# An antibody Fv against Q0ATU2

The surface this antibody covers on its target, the protein with UniProt accession Q0ATU2, is mostly helical, with a short stretch of strand and neighbouring loops. It mixes basic, acidic and hydrophobic side chains. All structures and binding effects described here are computed, and none has been measured.

Target sequence: MLDKKARIRTSREYRNVFEKGKRLSGRFLIIYYVENALDNNRFGFITNKKIGMAVIRNRIKRQLRAIVREYQGQVKNKHDIVLVARAGIGKSSFEGMEKDYIAIMKKAGLFARNANKID

Starting Fv: VH: EVQLVESGGGLVQPGGSLRLSCAASGFTVSDNDMNWVRQAPGKGLEWVSIIYRRGSTDYASWAKGRFTISRDNSKNTLYLQMNSLRAEDTAVYYCAREYGSWEYYFDYWGQGTLVTVSS VL: AYDMTQSPSTLSASVGDRVTITCQASQSIDSWLAWYQQKPGKAPKLLIHKASSLESGVPSRFKGSGSGTEFTLTISSLQPDDFATYYCQQYDSYSGEAYTFGGGTKVEIK

This is the structural model for those sequences.
Amino acid sequence: MLDKKARIRTSREYRNVFEKGKRLSGRFLIIYYVENALDNNRFGFITNKKIGMAVIRNRIKRQLRAIVREYQGQVKNKHDIVLVARAGIGKSSFEGMEKDYIAIMKKAGLFARNANKID
Amino acid sequence: EVQLVESGGGLVQPGGSLRLSCAASGFTVSDNDMNWVRQAPGKGLEWVSIIYRRGSTDYASWAKGRFTISRDNSKNTLYLQMNSLRAEDTAVYYCAREYGSWEYYFDYWGQGTLVTVSS
Amino acid sequence: AYDMTQSPSTLSASVGDRVTITCQASQSIDSWLAWYQQKPGKAPKLLIHKASSLESGVPSRFKGSGSGTEFTLTISSLQPDDFATYYCQQYDSYSGEAYTFGGGTKVEIK
């Protein structure tokens, strides 16, 4: 589970990322990211009804949180990052989601240099 | 030296089944994301399926439900079980290794095995 | 869906010629593009990743360039060993199909 201070919590915080941030699309995920004024990262997660029923959306959110938690120590600090699940994510395995997250984060330049888990 | 050697192709009637094998050497199959890619005669390349390092699998939408990727780690061998074969499945089938665990391009390919689906 | 268009589909050239192959994406894929060489009856071989990064053991006469929507593979002085079909592959994958390949360019020796 992500630490409380590593969570994007308010609608205002989410909107700031969507309005001010950069956007990158992957196979199953879209990320929006922007520098913050903190010394840490914050993460947010969006699943919409097009993905499926609530039990499916909750499973996907749990899987994405687990992925982010696994690699959070390797993410460059001072970023607010929102992961938006794409409609096709329900067809992906956990490892498929994980791979997509890593690929997008590398494309965005958000992993710290020499991150051991990534290479 | 990295090598991938496919086998098990041949002539099969529509509705039939085949199991393809890909024997790997010079690396450990379970340490890598492994793929099947096919090429119909005179046509381009088409991704079929992936098995990830930890054993999860994903498929092209047209293959899901008919094809099953698997591996036998004790034999360092990748498999593709193909069921309910159709004429349009006629192709050379390649196994391919992904560069690293976070990239979607293939650094090593086998020589391919031909599958012909014909009455 | 990301469509990849290669041109030309077939190209005739002589040994020593400079050859240029173009790959266009329907939407920007930044630099997430690979090039493969496939000789007749053989498997594809990776030449270039990330648009311009040459793979180890690939001759320096091969050069990739471009970003966004237009990419080129250039062979500065065509050799007999370069008679092959060349494929680009995008790996930016917005469409849910992770491995979109171009249609190929067949390079024939004149």
């Amino acid at each position: 589970m992500l630490d409380k201070k590593a969570r994007i919590r308010t609608s205002r915080e989410y909107r700031n990322v969507f309005e001010k941030g950069k956007r990158l699309s992957g196979r199953f995920l879209i990320i929006y990211y922007v520098e913050n004024a903190l010394d840490n990262n914050r993460f947010g997660f969006i699943t919409n009804k097009k993905i499926g029923m609530a039990v499916i959306r909750n499973r996907i959110k749990r899987q994405l949180r687990a992925i982010v938690r696994e690699y959070q120590g390797q993410v460059k600090n001072k970023h607010d990052i929102v992961l938006v699940a794409r409609a096709g994510i329900g067809k992906s395995s956990f490892e498929g989601m994980e791979k997509d997250y890593i690929a997008i984060m590398k494309k965005a330049g958000l992993f710290a240099r020499n991150a051991n888990k990534i290479d | 030296e990295v090598q991938l050697v496919e086998s098990g192709g041949g002539l099969v009637q529509p509705g039939g089944s085949l199991r393809l094998s890909c024997a790997a050497s010079g690396f450990t199959v379970s340490d890598n994301d492994m793929n099947w890619v096919r090429q119909a005669p005179g046509k381009g390349l088409e991704w079929v399926s992936i098995i990830y390092r930890r054993g999860s699998t994903d498929y092209a939408s047209w293959a899901k439900g008919r094809f099953t990727i698997s591996r036998d780690n004790s034999k360092n061998t990748l498999y593709l079980q193909m069921n309910s074969l159709r004429a349009e499945d006629t192709a050379v089938y390649y196994c391919a290794r992904e560069y690293g665990s976070w990239e979607y391009y293939f650094d090593y390919w086998g020589q391919g095995t031909l599958v012909t689906v014909s009455s | 869906a990301y469509d990849m268009t290669q041109s030309p589909s077939t190209l005739s050239a002589s040994v020593g010629d400079r050859v240029t192959i173009t790959c266009q994406a329907s939407q920007s894929i930044d630099s997430w593009l690979a090039w493969y060489q496939q000789k007749p009856g053989k498997a594809p071989k990776l030449l270039i990743h990330k648009a311009s990064s040459l793979e180890s053991g690939v001759p320096s006469r091969f050069k990739g360039s471009g970003s966004g929507t237009e990419f080129t593979l250039t062979i500065s002085s065509l050799q007999p060993d370069d008679f092959a079909t060349y494929y680009c592959q995008q790996y930016d994958s917005y469409s849910g199909e992770a491995y979109t390949f171009g249609g190929g360019t067949k390079v024939e020796i004149k």

Numbering is sequential along each chain and follows no antibody scheme. Antibody residues are marked heavy or light. Each mutant is compared with the reference, the best design up to that point.

## Heavy-chain loops and CDR-L3

The first mutant carries heavy Y104D in CDR-H3. The starting Fv has no reliable placement on the target, so the tyrosine's contacts are unknown. Compared with the reference, the swap is predicted to reduce affinity, and it is dropped. The mutant cannot be placed reliably either, so no contacts explain the loss.

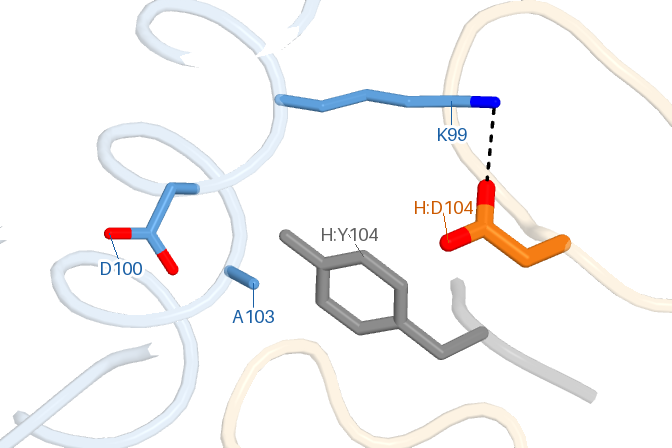
Heavy Y104D near target K99, D100 and A103, with the old side chain gray, the new one orange and target residues blue. These views use one predicted model apiece and draw its polar contacts as dashes; a bond that most other predictions lack is treated as absent in the text.

Heavy D33W replaces a CDR-H1 aspartate whose contacts are likewise unknown. All told, this mutant is predicted to bind more strongly, and it becomes the reference. The Fv now takes a defined pose, with the tryptophan against target K99. A broad ring probably suits the long hydrocarbon stem of that lysine.

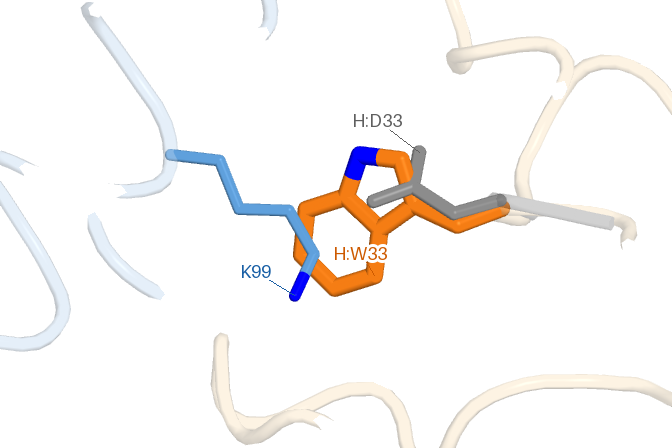
Heavy D33W beside target K99.

Light Y94W changes a CDR-L3 tyrosine that makes a backbone hydrogen bond with target R86. Following the swap, the target is expected to be bound about as well as by the reference, so tyrosine stays. Tryptophan keeps that bond, and both touches and hydrogen-bonds to target S25. The heavy chain gains contacts with target R27, K91 and K99, but heavy Y104 loses its hydrogen bond to the backbone of target D100. These changes may offset each other.

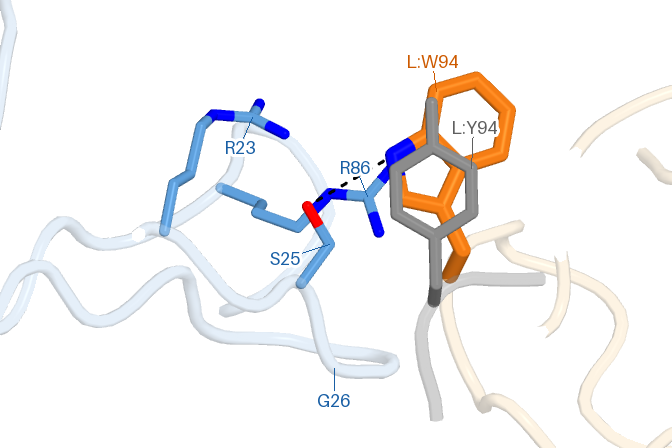
Light Y94W with target R23, S25, G26 and R86.

The next mutant pairs heavy W33Y, at the ring lying on target K99, with heavy I50V, at a CDR-H2 position with no lasting target contact. Given these swaps, it is expected to fall short of the reference, though with some doubt, and neither is kept. Tyrosine still meets target K99, and valine finds no partner. Light Y99 gains a hydrogen bond to target K99, while heavy W102 leaves that lysine and heavy Y104 loses its bond to target D100. Both new side chains are smaller and may loosen the fit, but their effects cannot be separated.

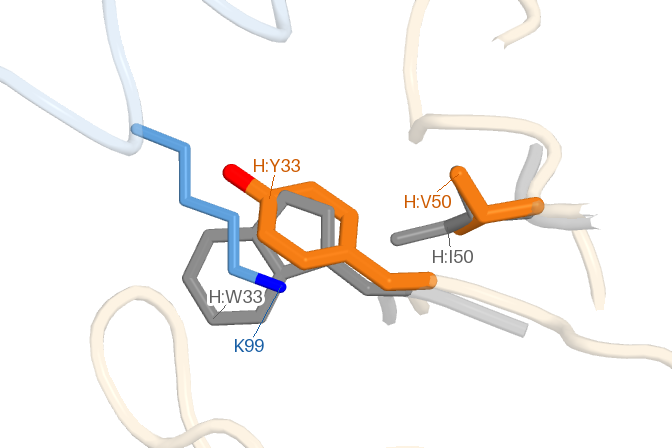
Heavy W33Y and heavy I50V near target K99.

Heavy W33Y is then combined with heavy S101E and E103Q in CDR-H3. In the reference, heavy W33 rests on target K99, while heavy S101 and E103 make backbone hydrogen bonds with target K106 and K99, respectively. Together the swaps are predicted to roughly preserve affinity, and the reference stands. The tyrosine stays on target K99, the new glutamate touches target I118, and the glutamine only grazes target K99. Heavy W102 and Y104 lose the same contacts as in the previous mutant, so those losses alone seem not to decide the outcome.

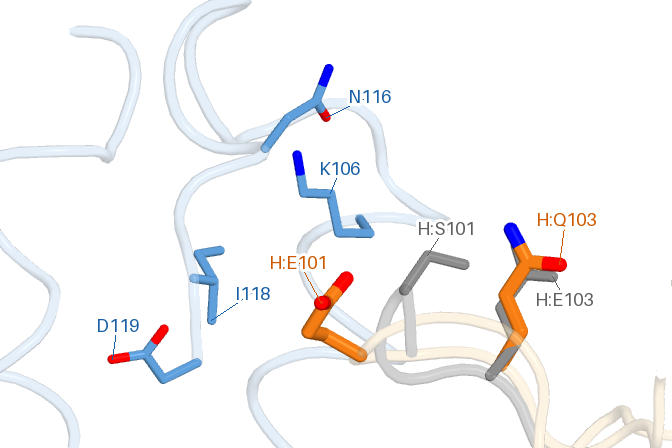
Heavy S101E and E103Q with target K106, N116, I118 and D119.

## The light chain near target R27 and K107

Light K50D alters a CDR-L2 lysine with no stable partner, and the accompanying light Y91W alters a CDR-L3 tyrosine that makes a backbone hydrogen bond with target K107. All told, the mutant is predicted to bind far more strongly, and both swaps enter the reference.

Light D50 forms a salt bridge with target K107, and light W91 lies against target G26 and R27. The pose shifts: heavy R54 trades its salt bridge with target E95 for one with E70, heavy E103 touches target A103 and pairs with K106, and heavy W102 leaves target K99 and I102. An acid plausibly suits this basic patch better than a lysine, and a larger ring can cover the backbone exposed at a glycine. Neither swap can be credited alone.

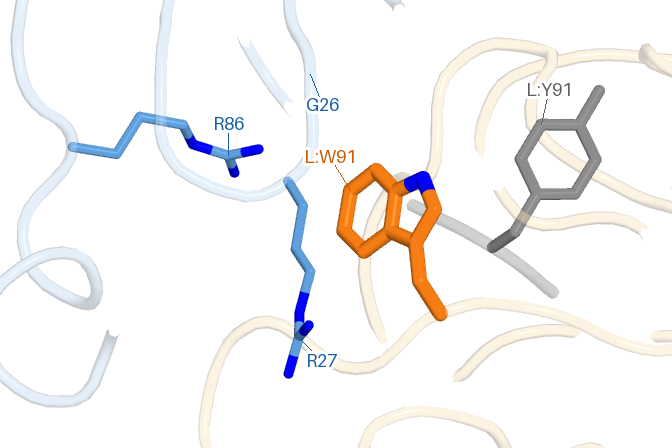
Light Y91W near target G26, R27 and R86, with the old antibody laid onto the new pose.

Another mutant combines heavy W33Y with light D50A and W91Y. The outgoing heavy tryptophan now covers target K99 and I102, the aspartate pairs with target K107, and the light tryptophan covers target G26 and R27. Following these swaps, the target is expected to be bound far worse than by the reference, and they are discarded. No dependable pose remains. Shrinking both rings while removing the charge probably takes away too much support at once.

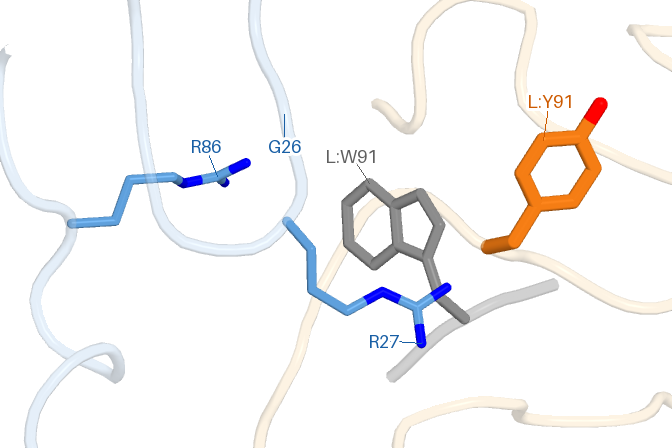
Light W91Y with target G26, R27 and R86.

## Around CDR-H2 and CDR-H3

Heavy R54N replaces a CDR-H2 arginine that forms salt bridges with target E70 and E98 and lies against target E95, with which it also makes a backbone hydrogen bond. Given this swap, the mutant is expected to fall short of the reference in binding, so arginine stays. Asparagine touches and hydrogen-bonds to target E95, but the salt bridges vanish. Heavy Y52 leaves target K99, and heavy G55 and S56 lose their backbone bonds to target E95. New light-chain contacts with target R86, A87 and K107 do not appear to compensate. This acidic patch probably favors a long, positive side chain.

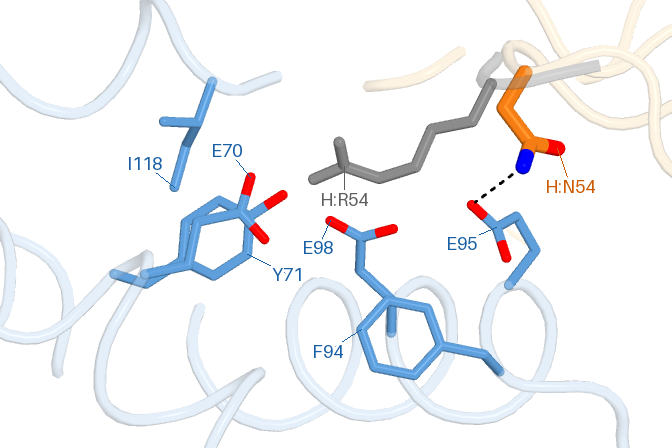
Heavy R54N among target E70, Y71, F94, E95 and E98.

Heavy W33Y next comes with heavy E103W. The old tryptophan contacts target K99 and I102, and the old glutamate runs along target K99, A103 and K106, forming a salt bridge with the last. The pair is predicted to leave affinity about unchanged and is not adopted. Tyrosine retains only target K99. Heavy W103 gives up the salt bridge but reaches target K99, I102, I118 and D119, with a backbone hydrogen bond to K99. Its wider coverage may balance the losses.

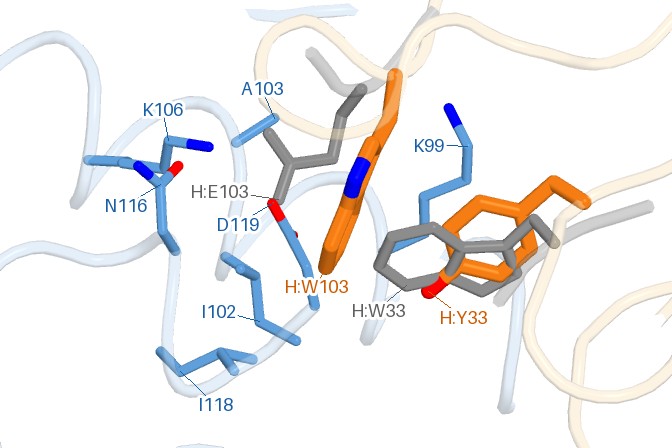
Heavy E103W and W33Y with target K99, I102, K106, I118 and D119.

Heavy S61D in the framework and heavy Y99G in CDR-H3 both replace residues with no persistent target contact. All told, this mutant is predicted to bind more strongly, and it becomes the reference. Neither new residue holds the target either, but heavy E98 now leans on target K99, and light Y94 on target A87 and G88. The effect seems indirect, perhaps through glycine letting the loop settle, though the contacts do not show which swap matters.

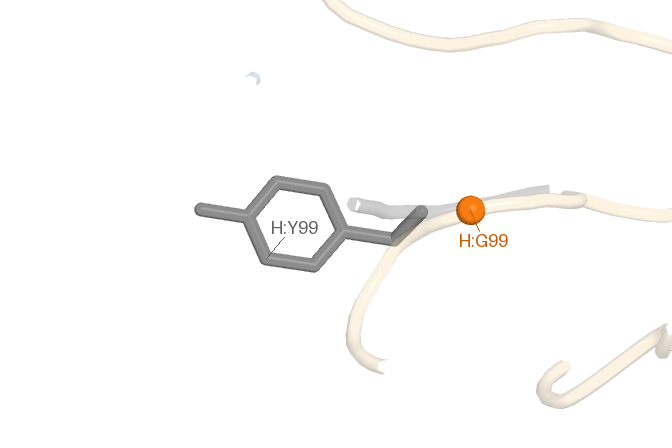
Heavy Y99G, with no target residue close enough to be drawn.

Heavy D58E lengthens a CDR-H2 aspartate that has no regular partner on the target. Following the swap, the target is expected to be bound about as well as before, and the reference is unchanged. Glutamate reaches target R27 to form a salt bridge, and light D30 meets target S25. However, heavy E98 no longer leans on target K99, and heavy S101 loses its backbone bond to target K106. The gains may simply cancel against these losses.

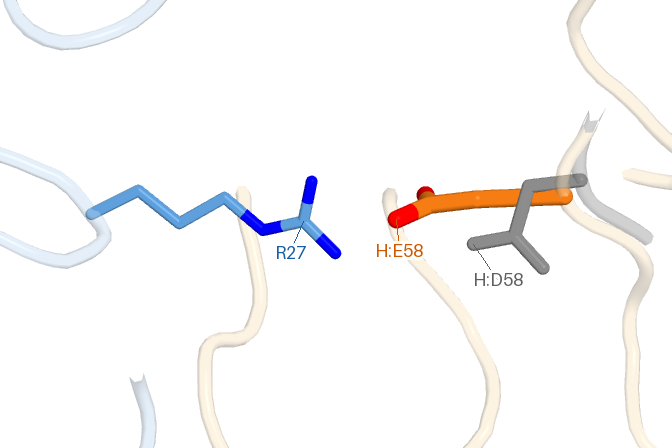
Heavy D58E beside target R27.

Heavy D58E is also tried with heavy W33Y and light D50K. In the reference, heavy D58 is unpaired with the target, heavy W33 covers target K99 and I102, and light D50 bridges to target K107. Given these swaps, the mutant is expected to fall short of the reference and is set aside. Heavy E58 again pairs with target R27, with the same losses at heavy E98 and S101. The tyrosine misses target I102, and light K50 touches target K107 without a salt bridge. Since heavy D58E alone is about neutral, suspicion falls on the other swaps. Facing like charges are a plausible cause, though the smaller ring may contribute.

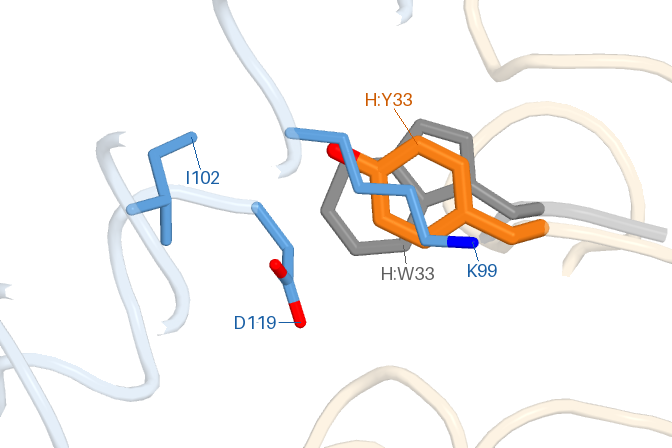
Heavy W33Y with target K99, I102 and D119.

## The helix around target A103 and the R86 loop

Heavy E103D shortens the glutamate that lies along target K99, A103 and K106 and pairs with K106. Compared with the reference, the swap is predicted to reduce affinity, so glutamate stays. Aspartate keeps the salt bridge and the contact with target A103, but no longer lies along either lysine. Contacts also rearrange elsewhere: heavy I50, G100 and S101 gain some, heavy E98 and S101 lose others, and light W32 leaves target I104. With charge unchanged, reach probably matters in this pose.

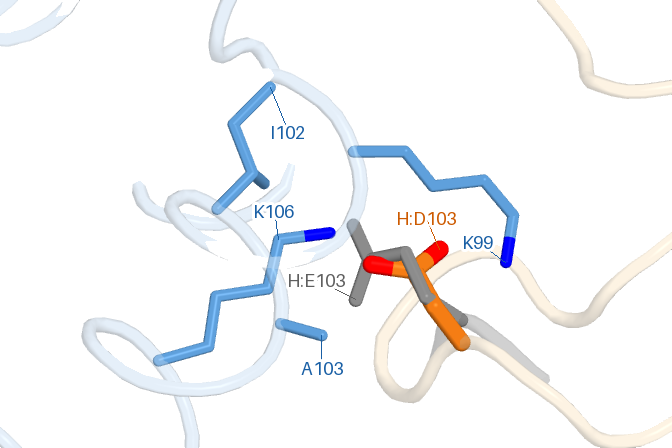
Heavy E103D with target K99, I102, A103 and K106.

Heavy E103W replaces the same glutamate, this time alongside light S93E, at a CDR-L3 serine that touches target R27. All told, the mutant is predicted to bind more weakly, and it is not kept. The tryptophan contacts target A103, K106, I118 and D119 but has no salt bridge, and neither it nor heavy E98 rests on target K99. Light E93 leaves target R27 for a salt bridge with R86 and hydrogen bonds to the backbone of A87 and G88. The earlier, neutral mutant with heavy W103 keeps that ring on target K99, so losing this contact may matter, but the light swap could equally be responsible.

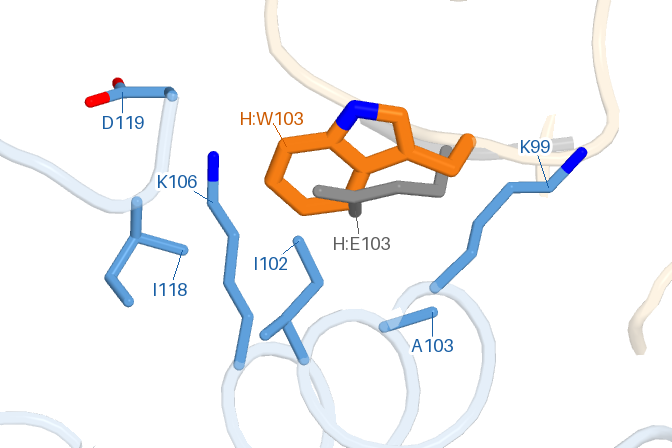
Heavy E103W with target K99, A103, K106, I118 and D119.

## The whole interface

The best design carries heavy D33W, S61D and Y99G with light K50D and Y91W. It is predicted to bind far more strongly than the starting Fv, and its interface is modelled with confidence.

Final Fv: VH: EVQLVESGGGLVQPGGSLRLSCAASGFTVSDNWMNWVRQAPGKGLEWVSIIYRRGSTDYADWAKGRFTISRDNSKNTLYLQMNSLRAEDTAVYYCAREGGSWEYYFDYWGQGTLVTVSS VL: AYDMTQSPSTLSASVGDRVTITCQASQSIDSWLAWYQQKPGKAPKLLIHDASSLESGVPSRFKGSGSGTEFTLTISSLQPDDFATYYCQQWDSYSGEAYTFGGGTKVEIK

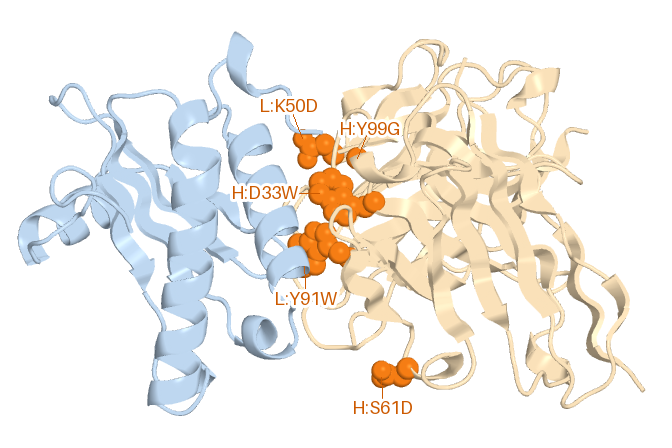
The whole final complex, with the target pale blue, the antibody pale orange and side chains that differ from the start as orange spheres.

The predictions favor aromatic rings against the target's lysine-rich helix and the neighbouring loop: heavy W33 on target K99 and I102, heavy Y104 across target R27, K99, D100 and A103, light W32 on target A103, I104 and K107, and light W91 on target G26 and R27. They also favor matched charges, with heavy E98, heavy E103 and light D50 facing target K99, K106 and K107, respectively. Heavy R54 reaches target E70 and E98 while the surrounding CDR-H2 backbone holds target E95. Away from direct contact, heavy D61 and G99 are favored as a pair.

The predictions argue against aspartate at heavy 33, 103 or 104 and asparagine at heavy 54. They also disfavor combinations that remove the acid at light 50 while shrinking interface tryptophans. An added hydrogen bond or salt bridge, as at light 94 or heavy 58, need not improve predicted binding when contacts along the helix are lost with it.